The target is a PTS EIIA type-2 domain-containing protein from Bacillales, and the starting design is a helical minibinder of 82 residues. Every structure and binding outcome that follows is computed, not measured.

Target: MRFLDTSLISLDVEAKDAQEAIRAAGQLLVEIGAAEDSYVEAMLTAFQEQGPYIVVAPHIAIPHAKAESGVHEASVSFVRLKQPVAFGHPENDPVELVFALGSSSSSEHIDLLRRLTTLLNEPTNIEALKAARTPEDIEGLIESSIIEQGE

Starting design: SLKEIAERFLRNIKIVAKHEPKLIERVRKAIEKFLKSGMDEEDVEEVISELRDIFRDFPFLEMHLELLVLRLKREAKEAEKQ

This is the structural model for those sequences.
């Protein structure tokens, strides 16, 4: 499991729209070998077909697709956008914080969701994510929070 | 408050699942039942169980349910301390 390690974090990312933002977050999973390019395309297709359901809280999106053979290791990436972009949610737009979630089974998917939502349920964590200057700042936040590594 | 958390969840489901009217109605009924209860810890567990059953066939909404579960459990725990 790779949960927001520094190789999975990219700050001040330029994206002109939601599709570029989702692709940027998904490409981090591909770059570490946790997911194939086909999984990134699956996330984009799910967003196009089902709309902004992935925008789960003000300014926060969690792109994902159904657990399939395109994910080799359970992982979460994080992209902070340089300029927030619209995803089409009437109340939570614009999105600044994007977390791509990759899992190979329904149980891994639920576990990653619970870890991520526990992190995001604390307003001080949200402020720290917005204020981070380096991926290492975010690593320090995760180490000091109540988020435990279950591996 | 537990009431505000549950009402916000229902409003958000109406937004993100607008093309699933049967789902929305099932969620509405579960939330209204919860709001009419005493909203104690057992009532929180019951509404969570009902919502898990409802959402079993809608995996694209799982993240919304897990956020609700965390918020309800935190709020119920805080309410008991008061």
């Amino acid at each position: 499991m790779r949960f927001l390690d520094t190789s999975l974090i990219s700050l001040d990312v330029e994206a002109k729209d939601a599709q570029e933002a989702i692709r940027a977050a998904g490409q981090l999973l591909v770059e570490i070998g946790a997911a194939e390019d086909s999984y990134v395309e699956a996330m984009l297709t799910a967003f196009q077909e089902q709309g902004p359901y992935i925008v789960v809280a003000p300014h926060i999106a969690i792109p994902h697709a159904k657990a399939e053979s395109g994910v080799h290791e359970a992982s979460v990436s994080f992209v902070r956008l340089k300029q927030p972009v619209a995803f089409g949610h009437p109340e939570n737009d614009p999105v600044e914080l994007v977390f791509a979630l990759g899992s190979s089974s329904s149980s891994e998917h639920i576990d990653l969701l619970r870890r991520l939502t526990t992190l995001l349920n604390e307003p001080t964590n949200i402020e720290a994510l917005k204020a981070a200057r380096t991926p290492e700042d975010i690593e320090g936040l995760i180490e000091s929070s109540i988020i435990e590594q279950g591996e | 408050s537990l009431k505000e958390i549950a009402e916000r969840f229902l409003r958000n489901i109406k937004i993100v699942a607008k093309h699933e009217p049967k789902l929305i109605e099932r969620v509405r009924k579960a939330i209204e039942k919860f709001l009419k209860s005493g909203m104690d810890e057992e009532d929180v567990e019951e509404v969570i169980s009902e919502l898990r059953d409802i959402f079993r066939d809608f995996p694209f909404l799982e993240m919304h349910l897990e956020l609700l579960v965390l918020r309800l459990k935190r709020e119920a725990k805080e309410a008991e301390k008061q």

The binder docks through two helices. Helix 1 meets the target's Tyr53 and its loop from His89 to Glu91. Helix 4 crosses the target's Val56, Ile62 and His64 and runs along the helix bearing Leu113, Thr117 and Asn121. Each round mutates the reference, the best binder so far, which is initially the starting design.

## Round 1

R11L removes a salt bridge to target Glu91, and R52S replaces an arginine with no steady contact. H64Y changes a histidine that hydrogen-bonds to the backbone of target Tyr53 and packs on Val56. When these are introduced, the predicted complex is weaker. No reliable pose emerges, so losing either polar contact is only a possible cause.

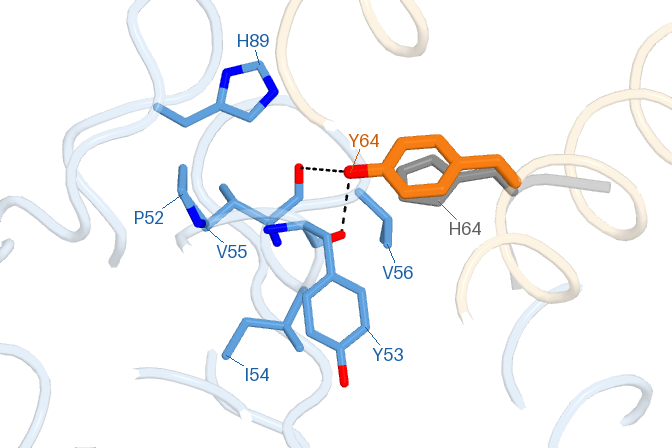
H64Y near target Tyr53 and Val56, with the old side chain gray, the new one orange and target residues blue. The close-ups each come from a single predicted structure, whose polar contacts are dashed; a bond that most other predictions lack is treated as absent in the text.

## Round 2

N12Y replaces a hydrogen-bond partner of target His89, F60W enlarges a ring resting on Gln50 and Tyr53, and L67K puts a charge against Val56 and Thr117. The modelled interface is likely worse than the reference's. The variant cannot be placed confidently, though crowding or a partly buried lysine could be responsible.

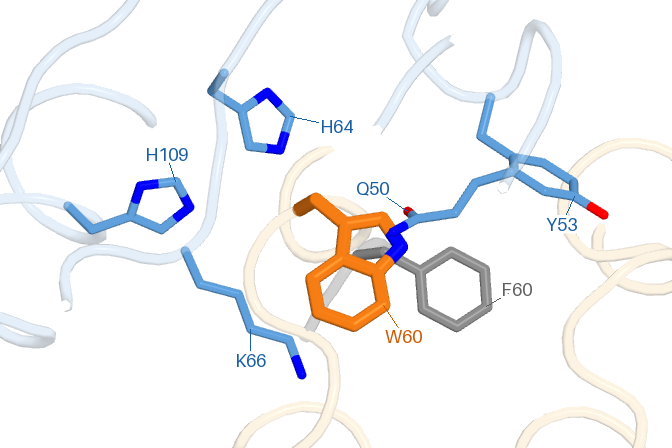
F60W near target Gln50 and Tyr53.

## Round 3

V16E alters a contact with target Tyr53, E62D shortens a residue grazing His109 and Ile110, and L67V trims the leucine on Val56 and Thr117. Together they shift predicted binding unfavorably, leaving the pose uncertain. A carboxylate may be a poor substitute for valine against an aromatic ring.

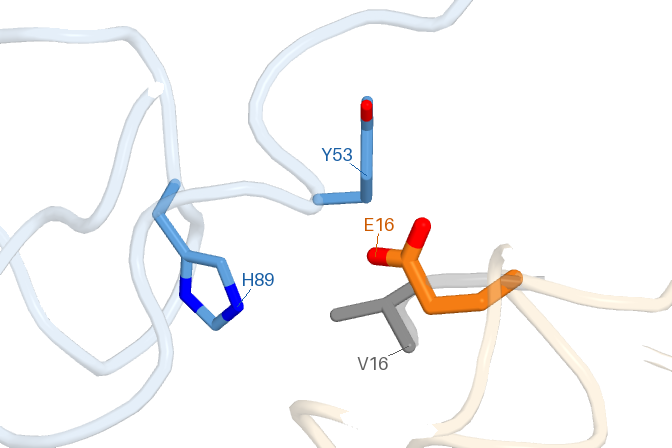
V16E near target Tyr53 and His89.

## Round 4

V16E, facing target Tyr53, is now paired with L67I, facing Val56 and Thr117. Carrying both, the design is predicted to be a weaker binder, again without a dependable pose. The glutamate is suspect, but both rounds containing it also put a β-branched residue, less suited to a helix, at position 67.

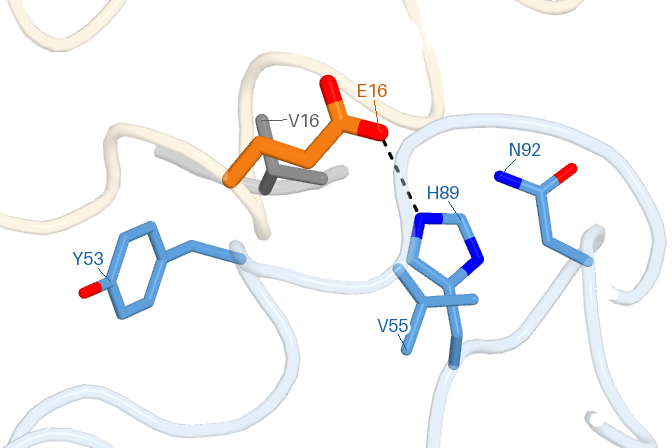
V16E among target Tyr53, Val55, His89 and Asn92.

## Round 5

E62M replaces the glutamate grazing target His109 and Ile110, and H64I removes the hydrogen bond to the Tyr53 backbone. The predicted complex is about as tight as before, and neither mutation is kept.

Met62 finds no steady partner, while Ile64 still packs on target Val56. The binder shifts: its Arg8, Pro59 and Phe60 gain contacts with target Glu91, Ile110 and Ile54 respectively, and other contacts lapse. Repacking may compensate for the missing hydrogen bond.

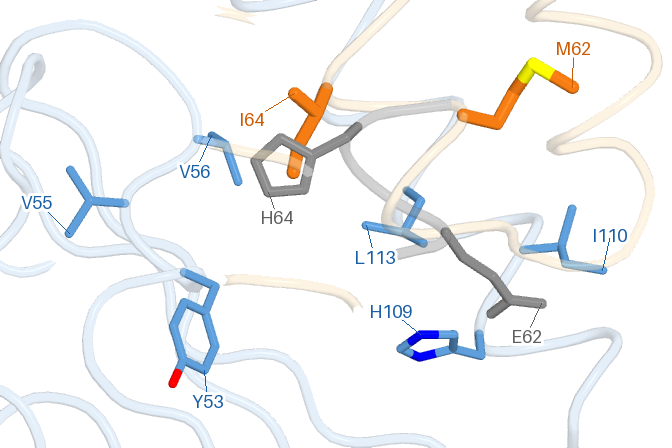
H64I and E62M with target Tyr53, Val56, His109 and Ile110.

## Round 6

H64Y returns at the contact with target Tyr53 and Val56, alongside L70M, which changes a leucine resting on Thr117. The computed interface is likely poorer than the reference's, and its geometry is unresolved. Tyrosine, present in both this round and round 1, may be too long for position 64.

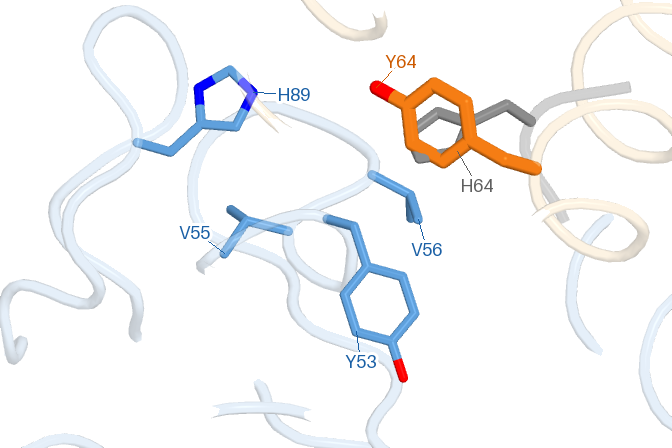
H64Y near target Tyr53, Val55 and Val56.

## Round 7

F60Y adds a hydroxyl to the ring on target Gln50 and Tyr53, and L70I reshapes the contact with Thr117. The pair leaves predicted binding about where it was and is not retained. Tyr60 keeps the same partners, and Ile70 additionally reaches target Thr118 and Asn121. Extra nonpolar contact with these polar residues apparently offers little.

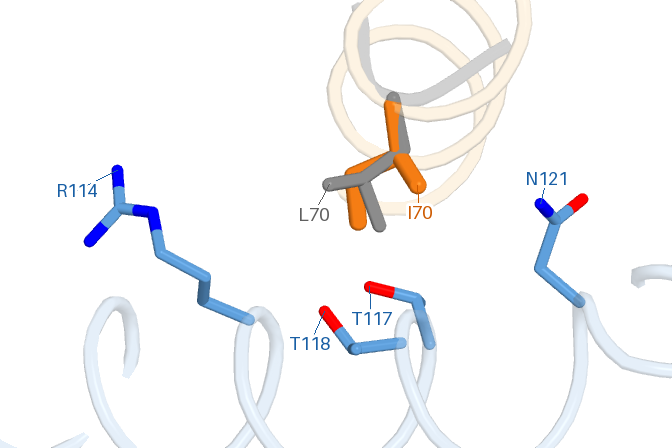
L70I with target Thr117, Thr118 and Asn121.

## Round 8

V16W adds bulk against target Tyr53, and L70N makes the Thr117 contact polar. M63Y replaces a methionine nestled among target Val56, Ile62, His64 and Leu113. With these, the design is expected to bind more weakly. No convincing pose forms, perhaps because large, rigid rings do not fit where valine and flexible methionine did.

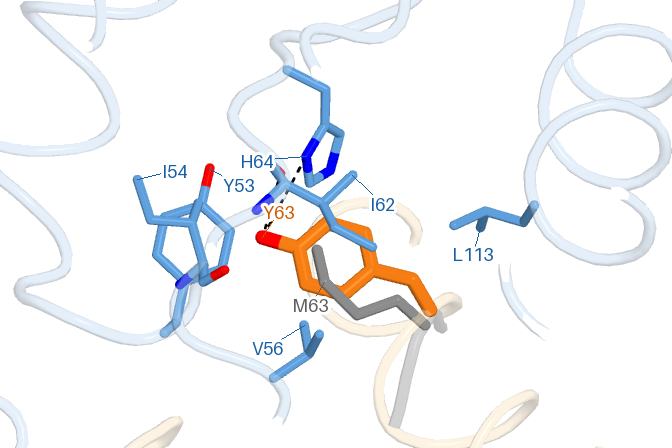
M63Y among target Val56, Ile62, His64 and Leu113.

## Round 9

L70I revisits target Thr117, while R74N replaces an arginine that packs on Asn121 and forms a salt bridge with Glu122. The modelled complex is essentially no tighter or weaker, so the reference stands. Ile70 touches target Arg114 and Thr117, and Asn74 has no steady contact. The salt bridge seems dispensable, as exposed ion pairs often are.

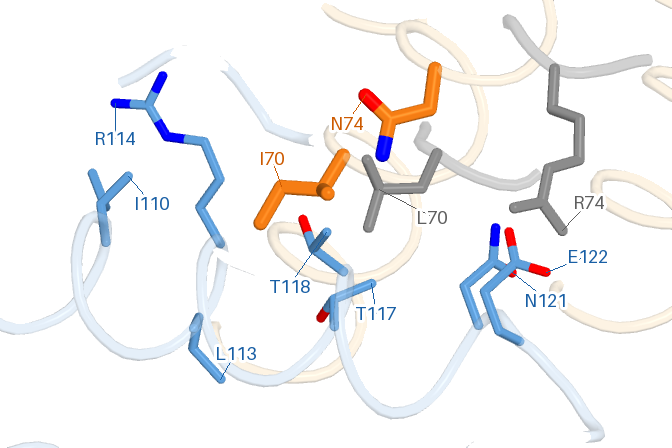
L70I and R74N with target Arg114, Thr117, Asn121 and Glu122.

## Round 10

M63I changes the residue among target Val56, Ile62, His64 and Leu113. L70M alters the Thr117 contact, and R74A truncates the arginine at Asn121 and Glu122. The predicted interface is likely equal to the reference's, and nothing is carried forward.

Ile63 keeps its partners except target His64, Met70 moves to Thr118, and Ala74 only brushes Asn121. Since methionine is tolerated here, H64Y becomes the likelier cause in round 6.

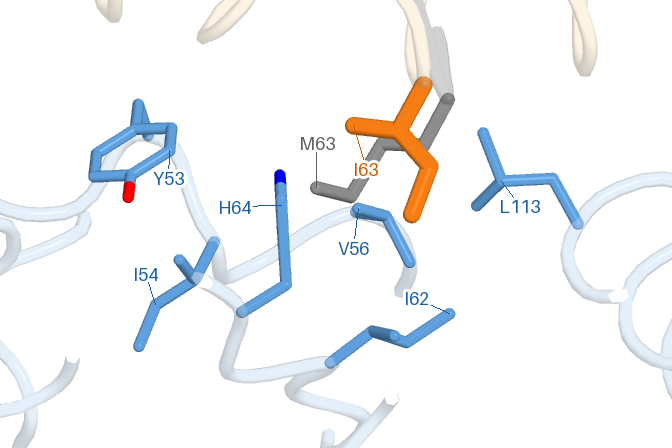
M63I among target Val56, Ile62, His64 and Leu113.

## Round 11

R52Y replaces an arginine without a steady partner, and F60H puts a smaller, polar ring against target Gln50 and Tyr53. Computed binding stays about the same, as does the reference. Tyr52 grazes target Arg114, and His60 preserves phenylalanine's contacts, suggesting that either flat ring can serve.

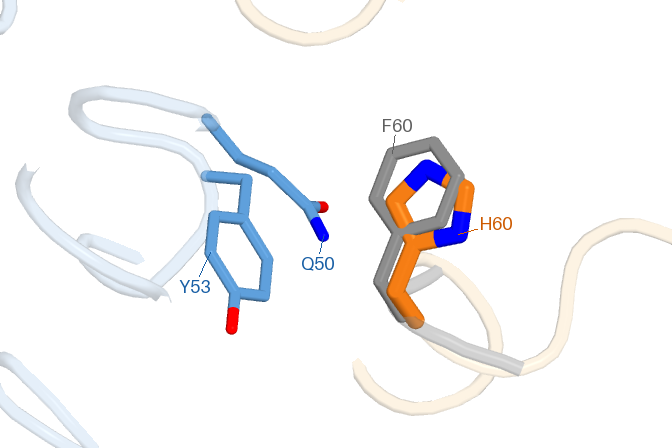
F60H with target Gln50 and Tyr53.

## Round 12

R8Y replaces an arginine with no steady contact, and E62S shortens the glutamate near target His109 and Ile110. M63P changes the methionine among target Val56, Ile62, His64 and Leu113. Carrying all three, the design is predicted to be a stronger binder and becomes the reference.

Tyr8 hydrogen-bonds to target Asn92, Ser62 brushes Leu113, and Pro63 packs on target His64 and Leu113. The backbone of binder Phe60 now hydrogen-bonds to target His64, while binder Glu66 and Leu70 gain contacts with Thr117 and Asn121 respectively. Proline is often tolerated near the start of a helix, and the smaller residues may let helix 4 settle closer, but no mutation can be credited alone.

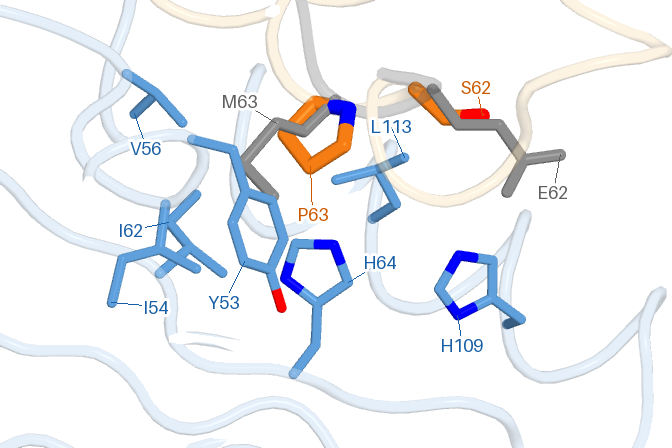
M63P and E62S with target Ile62, His64, His109 and Leu113.

## Round 13

N12Q lengthens the amide bonded to target His89, and L70T places a hydroxyl where leucine touches Thr117 and Asn121. When both are introduced, the predicted complex is tighter, and they are carried forward.

Gln12 hydrogen-bonds to target His89, Glu91 and Asn92. Thr70 keeps leucine's packing and adds a hydrogen bond to Thr117. Binder Ser62 also bonds to target His109 and binder Arg71 meets Asn121, although binder Glu66 leaves Thr117. Both new side chains plausibly match their polar surroundings better.

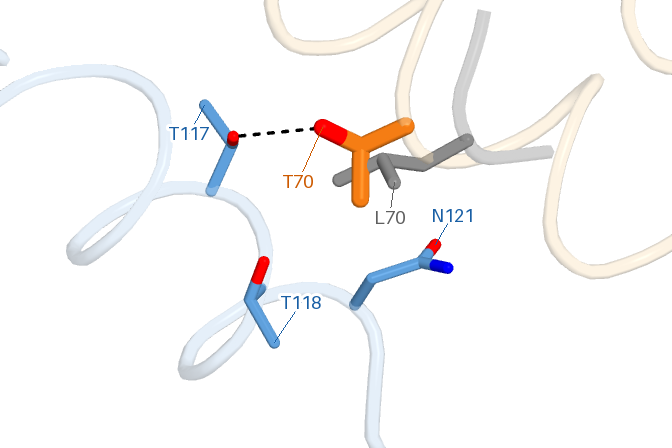
L70T with target Thr117, Thr118 and Asn121.

## Round 14

F60H returns, now replacing a residue that packs on target Tyr53 and bonds through its backbone to target His64. It comes with E75A, at a position with no steady contact. The modelled interface is likely better, making this variant the reference.

His60 keeps both interactions and adds packing and a hydrogen bond with target Gln50. Ala75 remains out of contact, while binder Arg71 and Arg74 lose packing on target Asn121 and Glu122 respectively. F60H brought no gain in round 11, so the benefit may depend on the intervening mutations, or on alanine stabilizing the helix.

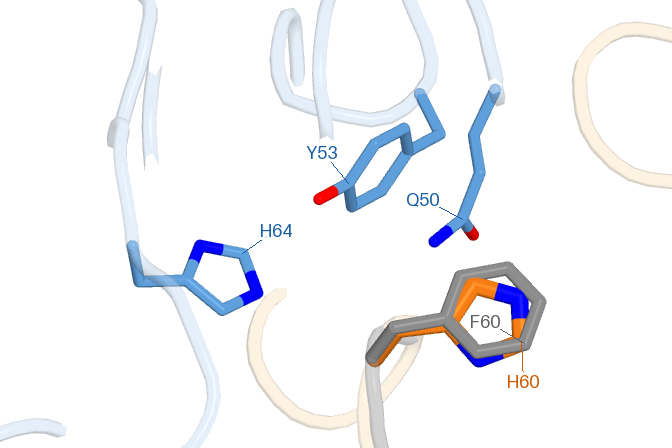
F60H with target Gln50, Tyr53 and His64.

## Round 15

I15V shortens a side chain lying across target His89, Pro90 and Glu91, and R71K changes one that grazes Asn121. The pair shifts predicted binding unfavorably and is dropped.

Val15 reaches only target Pro90, while Lys71 behaves much as arginine did. Binder Leu67 gains packing on target Val56, and binder His60 loses its packing on Gln50. Reduced coverage of the loop is the likelier cause.

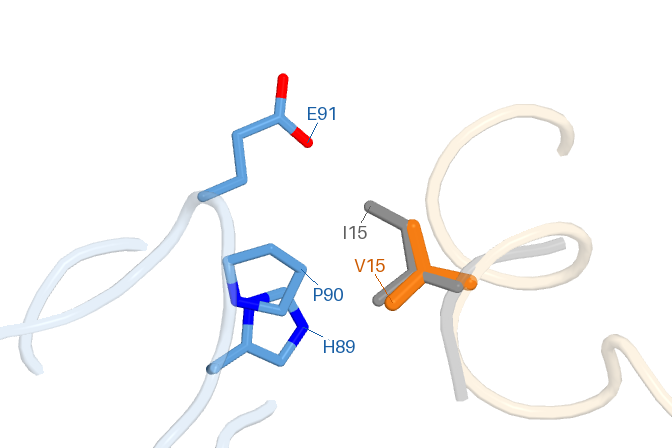
I15V with target His89, Pro90 and Glu91.

## Round 16

Y8Q removes a ring that now only skims target Val56, Ala57, Pro58 and Asn92. Q12K replaces the amide bonded to His89, Glu91 and Asn92. With these, the design is predicted to be a far weaker binder. Neither new residue holds a steady contact. Lysine can donate hydrogen bonds but cannot accept them, so it probably cannot reproduce glutamine's network.

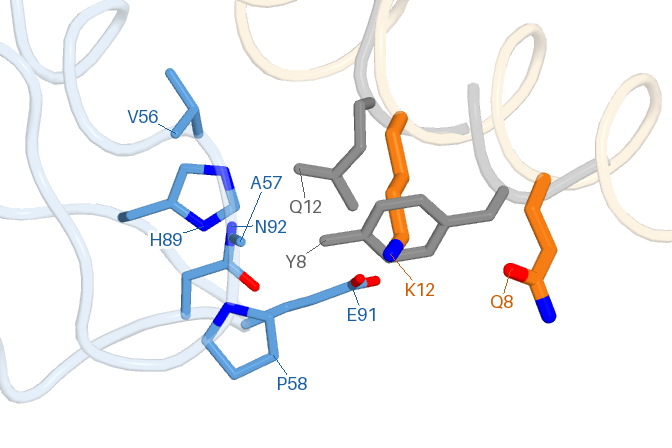
Q12K and Y8Q with target Pro58, His89, Glu91 and Asn92.

## Round 17

H64D replaces the histidine on target Val56 and the Tyr53 backbone, and L67N replaces the leucine on Thr117. The predicted complex is far weaker and has no trustworthy pose. Both new side chains are short and polar, and may be costly to bury near target Val56.

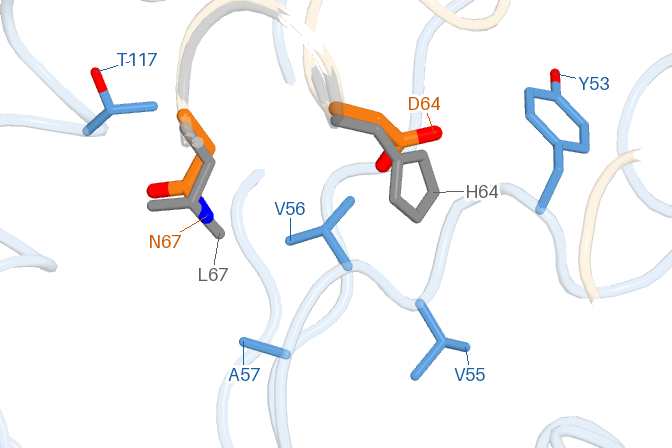
H64D and L67N, laid onto the earlier design's pose, with target Tyr53, Val56 and Thr117.

## Round 18

P59D replaces a proline grazing target His109. E66R reverses the charge of a glutamate that packs on Leu113 and forms a salt bridge with Arg114. The computed interface is likely far worse than the reference's. With no secure pose to inspect, repulsion between binder Arg66 and target Arg114 is a plausible but unconfirmed explanation.

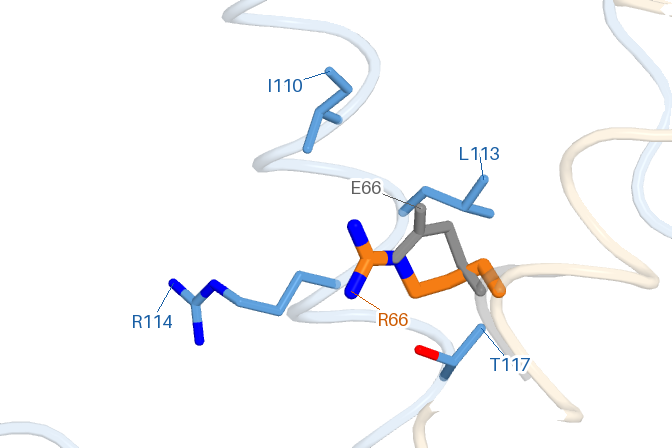
E66R near target Leu113 and Arg114.

## Round 19

P59E changes the same proline near target His109. R74A removes an arginine that now bonds to the Asn121 backbone and pairs with Glu122. Together they shift predicted binding favorably, and both are kept.

Glu59 only grazes target His109 and Ala74 only grazes Asn121, so the contacts do not explain the gain. Tolerance of an acid at position 59 does point toward E66R as the problem in round 18.

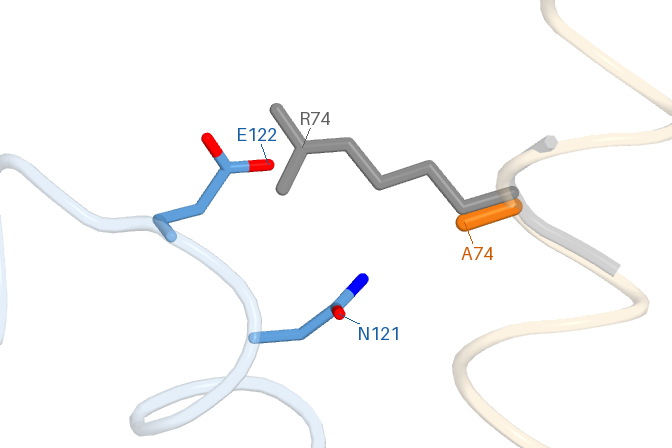
R74A with target Asn121 and Glu122.

## What the target wants

The best design overall comes from round 19 and carries R8Y, N12Q, P59E, F60H, E62S, M63P, L70T, R74A and E75A. It is predicted to bind far better than the start, with a confidently modelled interface.

Final design: SLKEIAEYFLRQIKIVAKHEPKLIERVRKAIEKFLKSGMDEEDVEEVISELRDIFRDFEHLSPHLELLVTRLKAAAKEAEKQ

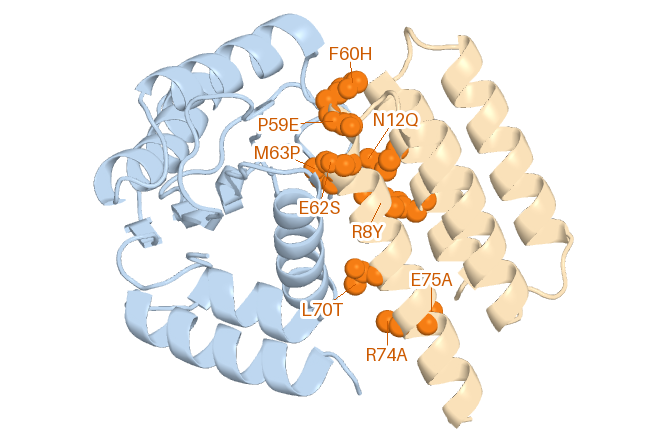
The final complex, with the target pale blue, the binder pale orange and side chains that differ from the start as orange spheres.

On binder helix 1, the predictions favor Gln12 for hydrogen bonding to target His89, Glu91 and Asn92, with Ile15 covering that loop. Arg11 pairs with target Glu91, and compact Val16 rests on Tyr53.

On helix 4, they favor a modest ring such as His60 against target Tyr53, and compact Pro63 against target Ile62, His64 and Leu113. Binder His64 bonds to the Tyr53 backbone and packs on Val56, while Glu66 lies on Leu113 and Leu67 on Thr117. Small hydroxyl residues suit the polar edge, with Ser62 bonding to target His109 and Thr70 to Thr117. Position 74 needs no salt bridge.

Because the mutations were made in groups, the warnings are inferences. The predictions disfavor shortening Ile15, lysine at 12, charge or bulk at 16, tyrosine at 63 or 64, aspartate at 64, replacing Leu67, and a positive charge at 66 facing target Arg114.